# Side-chain replacements in a nanobody designed against a GntR-type domain

The target is an HTH gntR-type domain-containing protein from Paenalcaligenes hominis.

Target sequence: MTTSSSTPRRADYALGLLNELLAQTPVGDKLKPERELAAEFGVSRRVIRDALDQLESQGRIVRTPGRGTVVQDHPSLQGSLRALGGSPPPITPSSRR

Starting nanobody, numbered sequentially along the chain: QVQLVESGGGLVQAGGSLRLSCAASGRSIRGAISGWFRQAPGKEREFVAVVYGLLGNADYAHSVKGRFTISRDNAKNTVYLQMNSLKPEDTAVYYCAVSYLGDSDDWDTYWGQGTQVTVSS

Backbone model:
Amino acid sequence: MTTSSSTPRRADYALGLLNELLAQTPVGDKLKPERELAAEFGVSRRVIRDALDQLESQGRIVRTPGRGTVVQDHPSLQGSLRALGGSPPPITPSSRR
Amino acid sequence: QVQLVESGGGLVQAGGSLRLSCAASGRSIRGAISGWFRQAPGKEREFVAVVYGLLGNADYAHSVKGRFTISRDNAKNTVYLQMNSLKPEDTAVYYCAVSYLGDSDDWDTYWGQGTQVTVSS
Repeated sequence: MTTSSSTPRRADYALGLLNELLAQTPVGDKLKPERELAAEFGVSRRVIRDALDQLESQGRIVRTPGRGTVVQDHPSLQGSLRALGGSPPPITPSSRR
Repeated sequence: QVQLVESGGGLVQAGGSLRLSCAASGRSIRGAISGWFRQAPGKEREFVAVVYGLLGNADYAHSVKGRFTISRDNAKNTVYLQMNSLKPEDTAVYYCAVSYLGDSDDWDTYWGQGTQVTVSS
């Protein structure tokens, strides 16, 4: 096993979550609002917003005032959480406590 | 605010099976990184299994691969550890942990109280 076992950066993980969401969402469909995504995933709104901003810069989504966030069909640069895989998990260093 | 409650531990004979549950309250575990750790007497807490992402990607410690299966039920906000072909070496207190992406630069990690698993020969 030569797979890297590093803990993922927050930004990489958040982006991976949204890429997995896009894979489950038909092109042309709207995403839920940021507040609803944050509540559904159990993460902060800031985390979701930052990841959406990155996806928009990559052309993976389009935001239009009054129409929401719509999924586009563009190649992901690196979105799979599988690519971040590793053992041990990115559960942080307070494991003794 | 987040609380994790483990259950399902107990005494079982070698070769037997147990299923551990970790019920989370306060925040959704969908998209969070959820895992199981264990601590045998006199030893450090060690990684057992993790499930993460929306698709439920999983990884395992070498010593349990093929015998243990981590899963989760997002509707019940619960993480499971199915433990098969148990060995006396699996005897430990098993802890659930969930890591969330917070607003800080770090992960927000919560731990359960632990549930005892004892495997007799």

All structures and binding outcomes described here are computed predictions, not measurements.

## W107F

The starting design serves as the first template. Its CDR3 residue W107 rests against target R10 and Y13. With phenylalanine here, the modelled interface deteriorates, and the mutant has no reliable binding pose. The smaller ring probably covers these two target side chains less fully than the indole does.

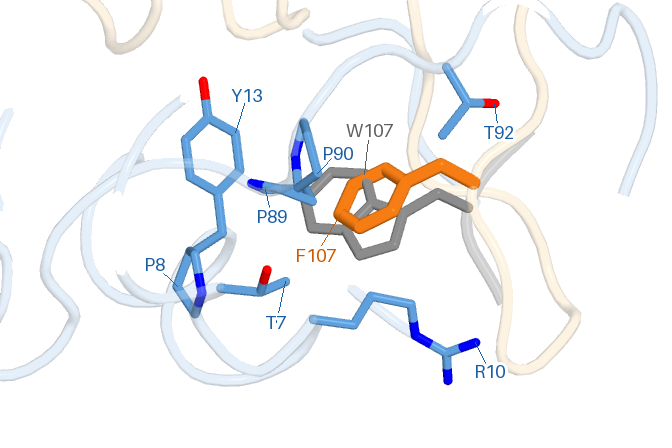
W107F near target R10 and Y13, with the old side chain in gray, the new one in orange and target residues in blue. Only one of the repeated predictions is pictured each time, with dashes for its possible hydrogen bonds; a bond that most other predictions lack is treated as absent in the text.

## Y52E

Binder Y52, in CDR2, lies against target Y13 and L81. Its replacement by glutamate makes the modelled interface deteriorate sharply. No dependable pose emerges, plausibly because a carboxylate is a poor substitute for an aromatic ring among largely nonpolar neighbours.

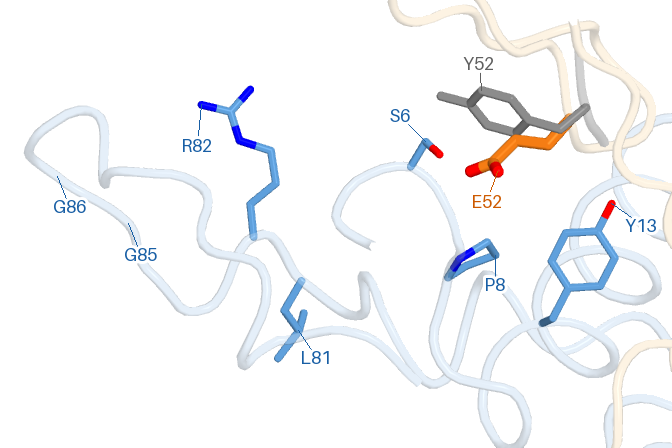
Y52E with target P8, Y13 and L81.

## S28T/L55S/S99G

In the template, S28 (CDR1) hydrogen-bonds to the backbone of target E40, L55 (CDR2) meets target E20 through packing and a backbone hydrogen bond, and S99 (CDR3) touches target I91. The modelled interface deteriorates severely in the triple mutant, whose placement is uncertain. Two replacements shrink contacting side chains, but their effects cannot be separated from the third.

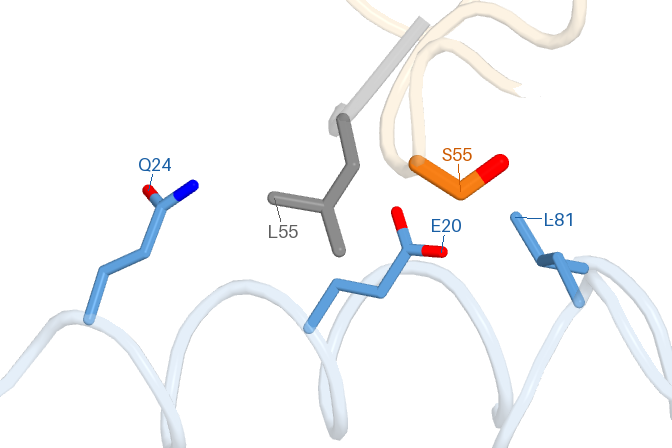
L55S laid onto the template's pose, with target E20, Q24 and L81.

## S28N

This mutant changes only binder S28, the partner of the target E40 backbone. The modelled interface improves greatly, and S28N enters the template. N28 hydrogen-bonds to the backbone of target A39 and leans on E40, while the backbone of binder D106 gains a bond to target R10. The longer amide probably reaches exposed backbone at this helix end more readily than serine does.

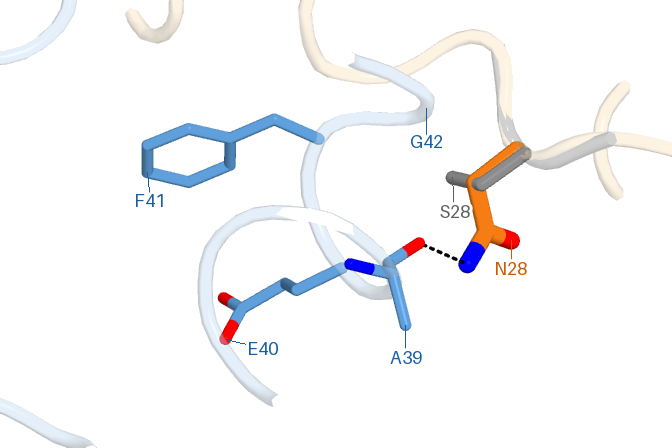
S28N beside target A39, E40, F41 and G42.

## G53W/G102E/W107L

Binder G53 (CDR2) and G102 (CDR3) form backbone hydrogen bonds to target Y13 and R10, respectively, and binder W107 covers both target residues. A large deterioration of the modelled interface follows the three replacements. The mutant cannot be placed with confidence. Crowding at either glycine and loss of the indole are all plausible causes.

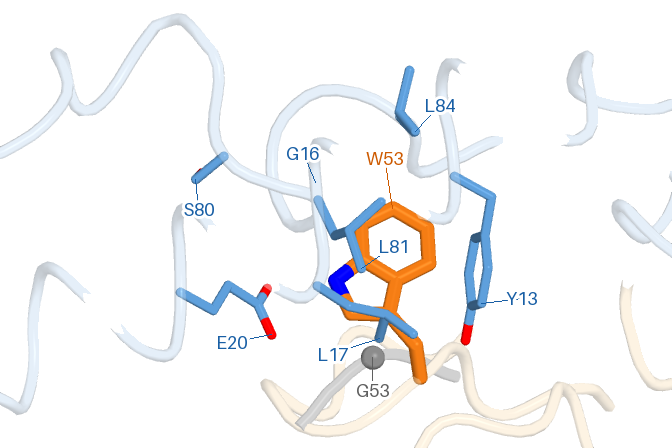
G53W superposed on the template's pose, near target Y13, L17 and E20.

## L54R/N57G/D105V

Binder L54 sits among target L17, E20, L21 and F41, with its backbone bonded to E20. Binder N57 also hydrogen-bonds to E20, and the D105 backbone to target R10. Here the modelled interface deteriorates markedly, leaving no well-defined pose. Arginine probably suits the mostly hydrophobic site of L54 poorly, although this replacement is not tested alone.

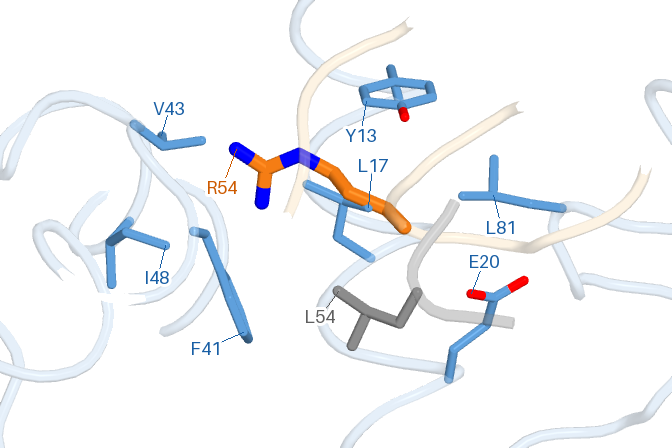
L54R laid onto the template's pose, with target L17, E20 and F41.

## G102S

Binder G102 engages target R10 through its backbone. Serine at this position causes the modelled interface to deteriorate substantially. The R10 bond survives and binder W107 gains contact with target P90, but binder R27, N28 and G31 lose contacts with target G42, A39 and F41, respectively. Even a small side chain may alter CDR3 enough to shift CDR1 on the target.

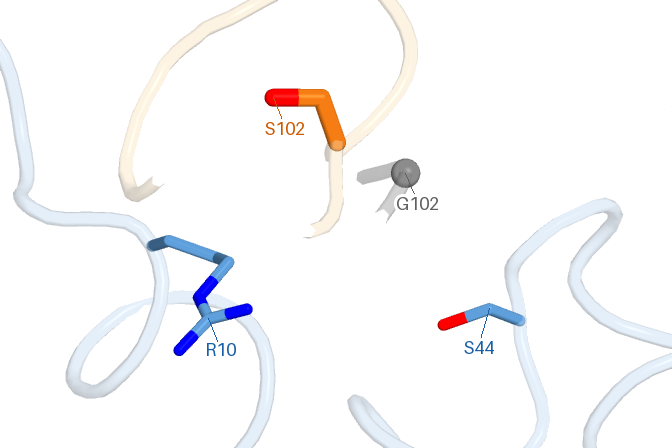
G102S next to target R10 and S44.

## S34Y

Binder S34, in CDR1, only grazes target I91. With tyrosine in its place, the modelled interface deteriorates heavily and no credible pose is found. So marginal a contact does not explain the result; the large ring may disturb the nanobody's own packing.

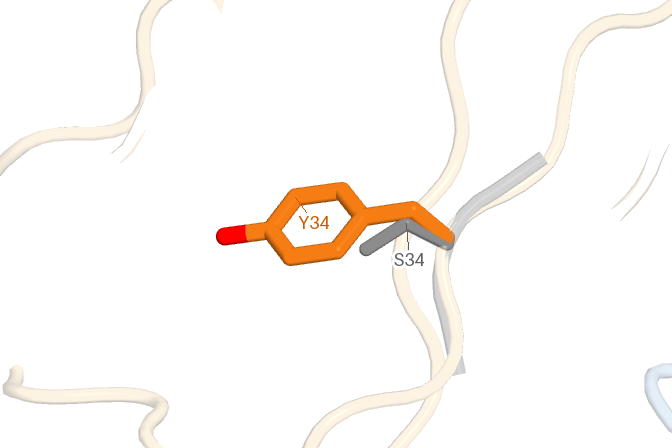
S34Y laid onto the template's pose, with no target residue close enough to be drawn.

## G31P

Binder G31, in CDR1, shares a backbone-to-backbone hydrogen bond with target F41. The modelled interface deteriorates drastically in the proline mutant, and the pose is unresolved. Proline lacks an amide hydrogen and restricts the backbone, so it probably cannot reproduce the close approach that glycine allows.

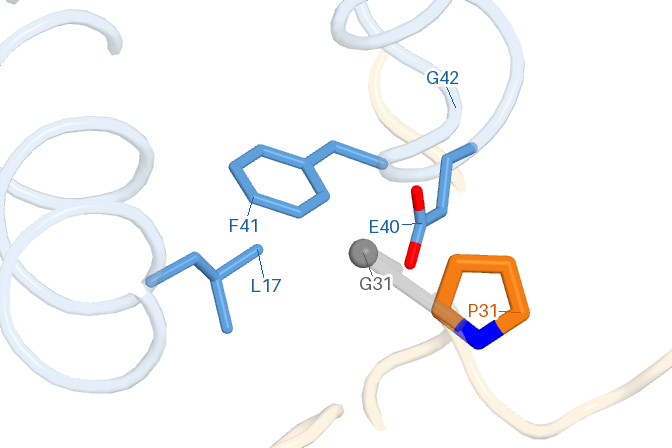
G31P with target L17, E40, F41 and G42.

## L54M/N57E/D106N

In the template, L54 contacts target L17, E20, L21 and F41, N57 bonds to target E20, and the D106 backbone bonds to target R10. Together, the replacements make the modelled interface deteriorate. Binder M54 lies against target Y13 and G16 instead, E57 has no persistent partner, and N106 only brushes R10. Despite new packing by binder I33 and D105, binder L101 loses target V43 and S44, and G102 loses its R10 bond. Departure from the leucine's hydrophobic site may contribute, but no single cause is isolated.

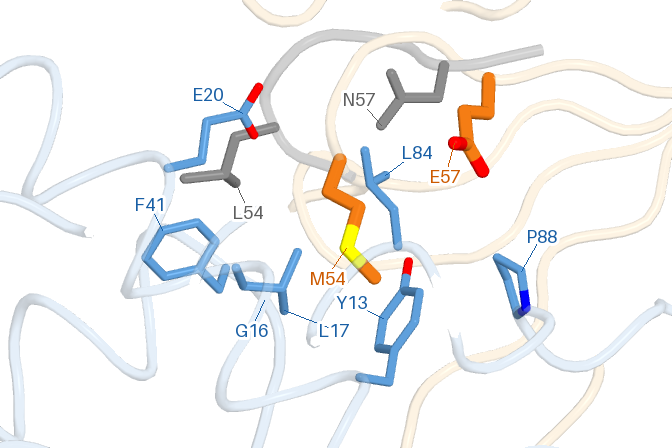
L54M and N57E near target Y13, G16, L17, E20 and F41.

## N28T/Y100N/D105E

Binder N28 contacts target A39 and E40, Y100 (CDR3) skims target R10 and G42, and the D105 backbone bonds to R10. The modelled interface deteriorates in this mutant. The nanobody adopts a different pose, in which N100 hydrogen-bonds to target N19 and the G16 backbone, while T28 and E105 lack stable contacts. The new bonds apparently do not compensate for the original arrangement.

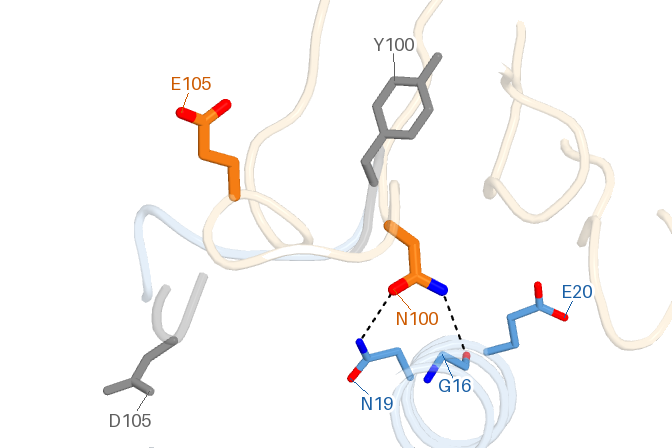
Y100N and D105E, with the old binder laid onto the new pose, near target G16, N19 and E20.

## A97W

Binder A97, at the base of CDR3, has only a faint contact with target I91. Tryptophan here improves the modelled interface, and the template now carries S28N/A97W. W97 makes no consistent target contact, and binder N28, F37 and L55 lose interactions with target E40, P93 and E20, respectively. The contacts do not account for the gain, which may arise from support of CDR3 within the nanobody.

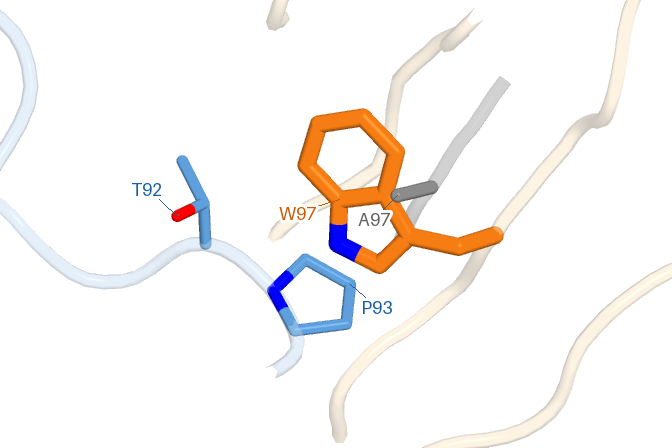
A97W with target T92 and P93.

## D106R

The backbone of binder D106 hydrogen-bonds to target R10. On charge reversal, the modelled interface deteriorates strongly. R106 scarcely meets R10, and binder N28, R30 and G31 lose contacts with target A39 and F41, although G31 gains a bond to target Y13. Aspartate may help hold this loop beside the positive R10, a role that neither arginine nor the earlier asparagine appears to fill.

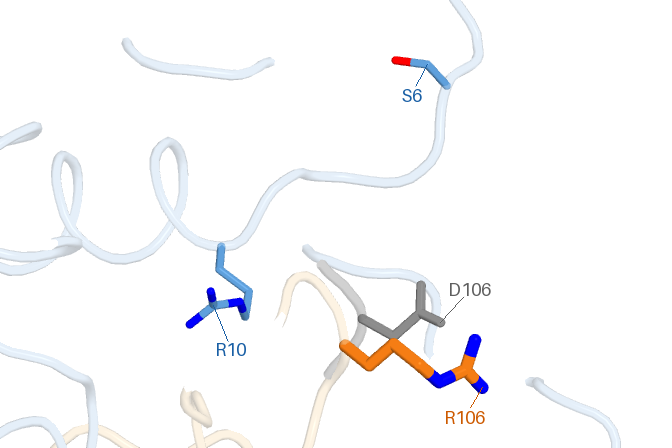
D106R near target S6 and R10.

## R30Q/N57D/D59N

Binder R30 (CDR1) lies against target E40 and F41 and forms a salt bridge with E40. In CDR2, N57 bonds to target E20 and D59 touches target P88. The modelled interface improves, and all three replacements join the template. Q30 retains only the F41 contact, D57 sits near the similarly charged E20, and N59 has no lasting partner. These contacts do not explain the gain, nor can it be assigned to one replacement.

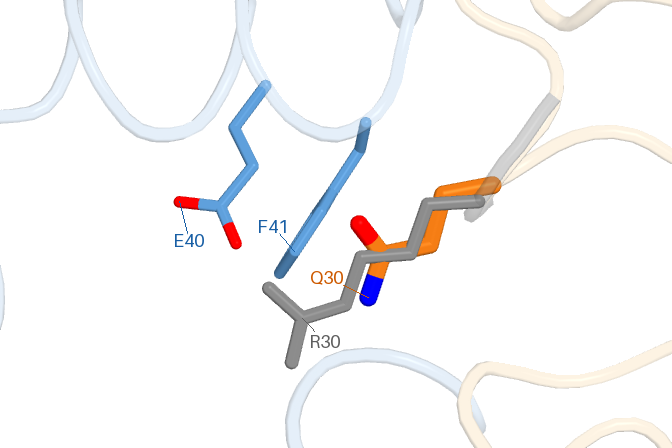
R30Q beside target E40 and F41.

## G31R

Binder G31 still pairs its backbone with that of target F41. Introducing arginine makes the modelled interface deteriorate severely, with no trustworthy pose. As with proline, the result suggests that this closely fitted position depends on glycine's small size or backbone freedom.

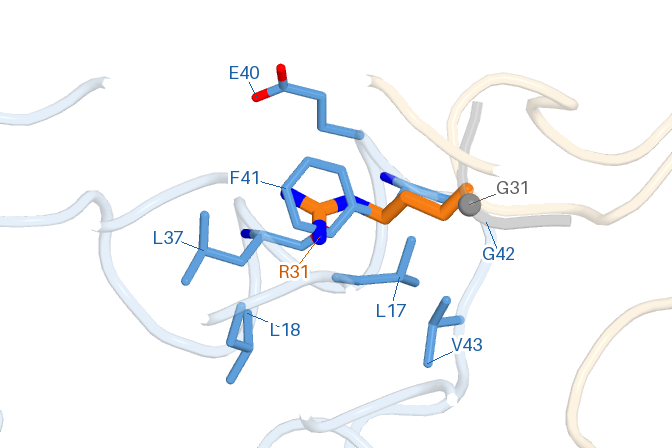
G31R superposed on the template's pose, among target L17, E40, F41 and V43.

## L55Y

In the current template, L55 makes only light contact with target E20 and Q24. The tyrosine mutant shows a large deterioration of the modelled interface. Y55 lies against both residues, and binder Q30 and G31 gain bonds to target E40 and Y13, respectively. However, binder L54 loses its L17 packing and E20 bond, and binder D105 its bond to target R10. The ring probably makes its contacts by displacing the neighbouring leucine.

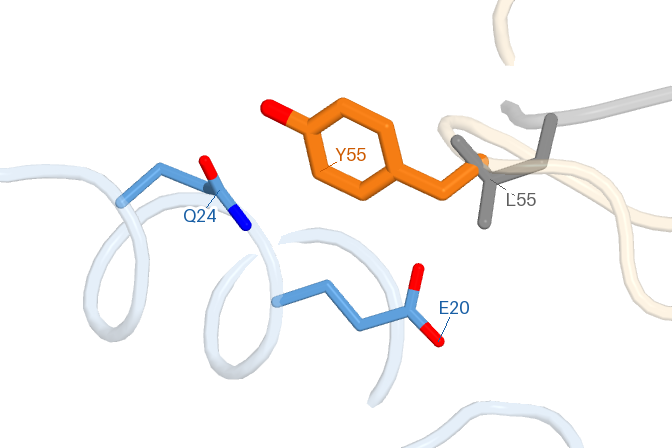
L55Y with target E20 and Q24.

## R27E/I33D/L101Q

In CDR1, binder R27 touches target G42 and bonds to its backbone, while I33 rests on target P8 and Y13. In CDR3, L101 nestles among target R10, Y13, A14, V43 and V47 and pairs backbones with S44. The modelled interface deteriorates sharply, and the mutant's position is undetermined. Making two hydrophobic contact residues polar is a likely cause, though the charge reversal may also matter.

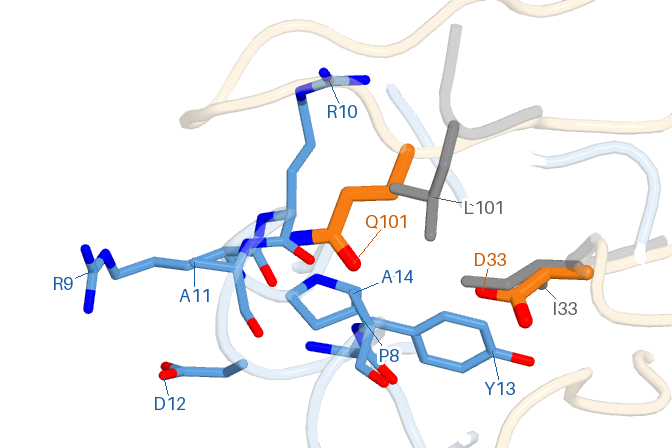
L101Q and I33D laid onto the template's pose, near target P8, R10, Y13 and A14.

## I33E

This mutant replaces only binder I33, which contacts target P8 and Y13. The modelled interface deteriorates greatly, and no convincing pose results. A carboxylate is probably poorly solvated against these two rings, which suggests that I33D could also have sufficed to disrupt the preceding mutant.

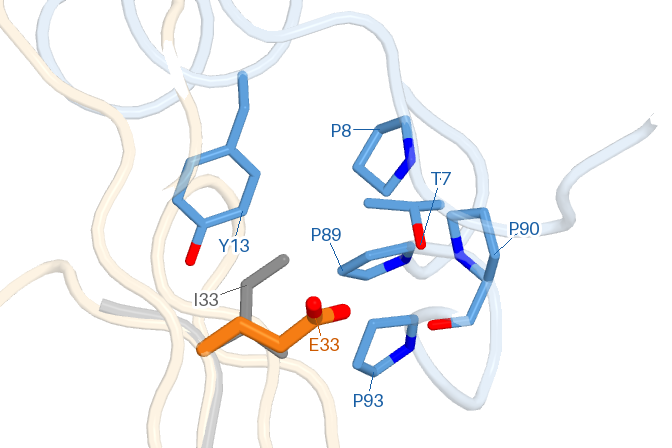
I33E near target P8, Y13 and P90.

## N28R/Y100H/D105W

Binder N28 now hydrogen-bonds to the backbones of target A39 and E40. Binder Y100 lightly touches target R10 and G42, and the D105 backbone bonds to R10. With all three replaced, the modelled interface deteriorates markedly and the pose is uncertain. Loss of the fitted amide or of a negative charge near R10 may be responsible, but the effects are not separated.

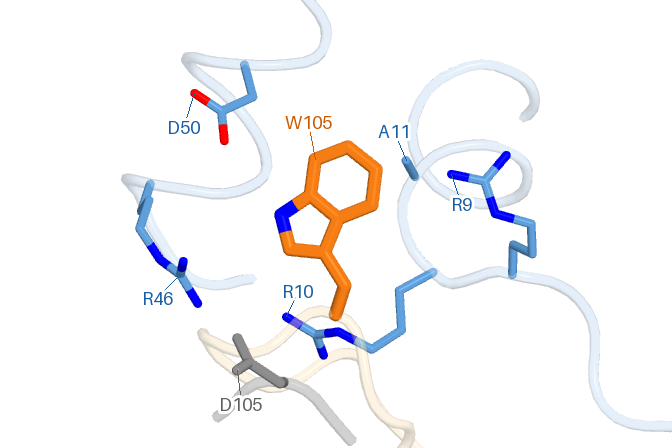
D105W laid onto the template's pose, with target R9, R10 and R46.

## Final design and target preferences

The best design carries S28N/R30Q/N57D/D59N/A97W. Its modelled interface is greatly improved over the start and is predicted with confidence.

Final sequence: QVQLVESGGGLVQAGGSLRLSCAASGRNIQGAISGWFRQAPGKEREFVAVVYGLLGDANYAHSVKGRFTISRDNAKNTVYLQMNSLKPEDTAVYYCWVSYLGDSDDWDTYWGQGTQVTVSS

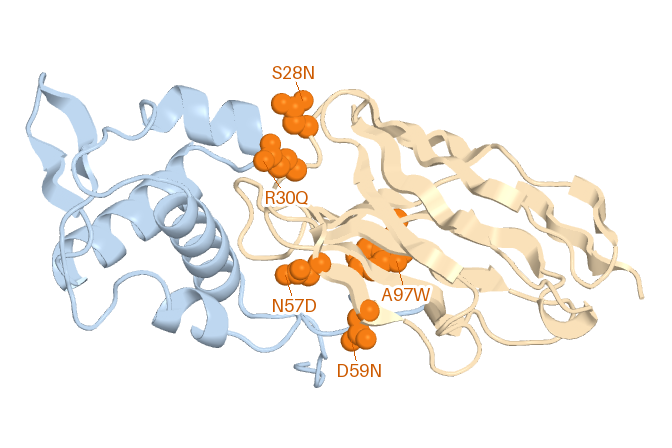
The final complex, with the target in pale blue, the binder in pale orange and side chains that differ from the start as orange spheres.

The predictions favor hydrophobic and aromatic coverage of the target helix bearing R10, Y13 and L17. Binder I33, Y52, L101 and W107 surround target Y13, while binder L54 occupies the patch formed by target L17, L21 and F41. Single replacements support keeping a nonpolar side chain at binder position 33, an aromatic one at 52 and tryptophan at 107. The case for leucine at 54 and 101 rests on their contacts and on combined mutants.

The favored polar contacts mostly involve backbone. Asparagine at binder position 28 bonds to the main chain of target A39 and E40, and binder R27 to that of G42. Glycine is preferred at binder positions 31 and 102, facing target F41 and R10. The CDR3 backbone wraps around R10, with aspartate favored at 106. Tryptophan at binder position 97 and the combination Q30/D57/N59 help in the models for reasons the contacts leave open.

The predictions argue against acids at binder positions 33 and 52, arginine at 106, replacement of the glycines at 31 and 102, and tyrosine at 34 or 55. Added peripheral contacts are not favored when they cost those with target R10, L17 or the stretch from A39 to S44.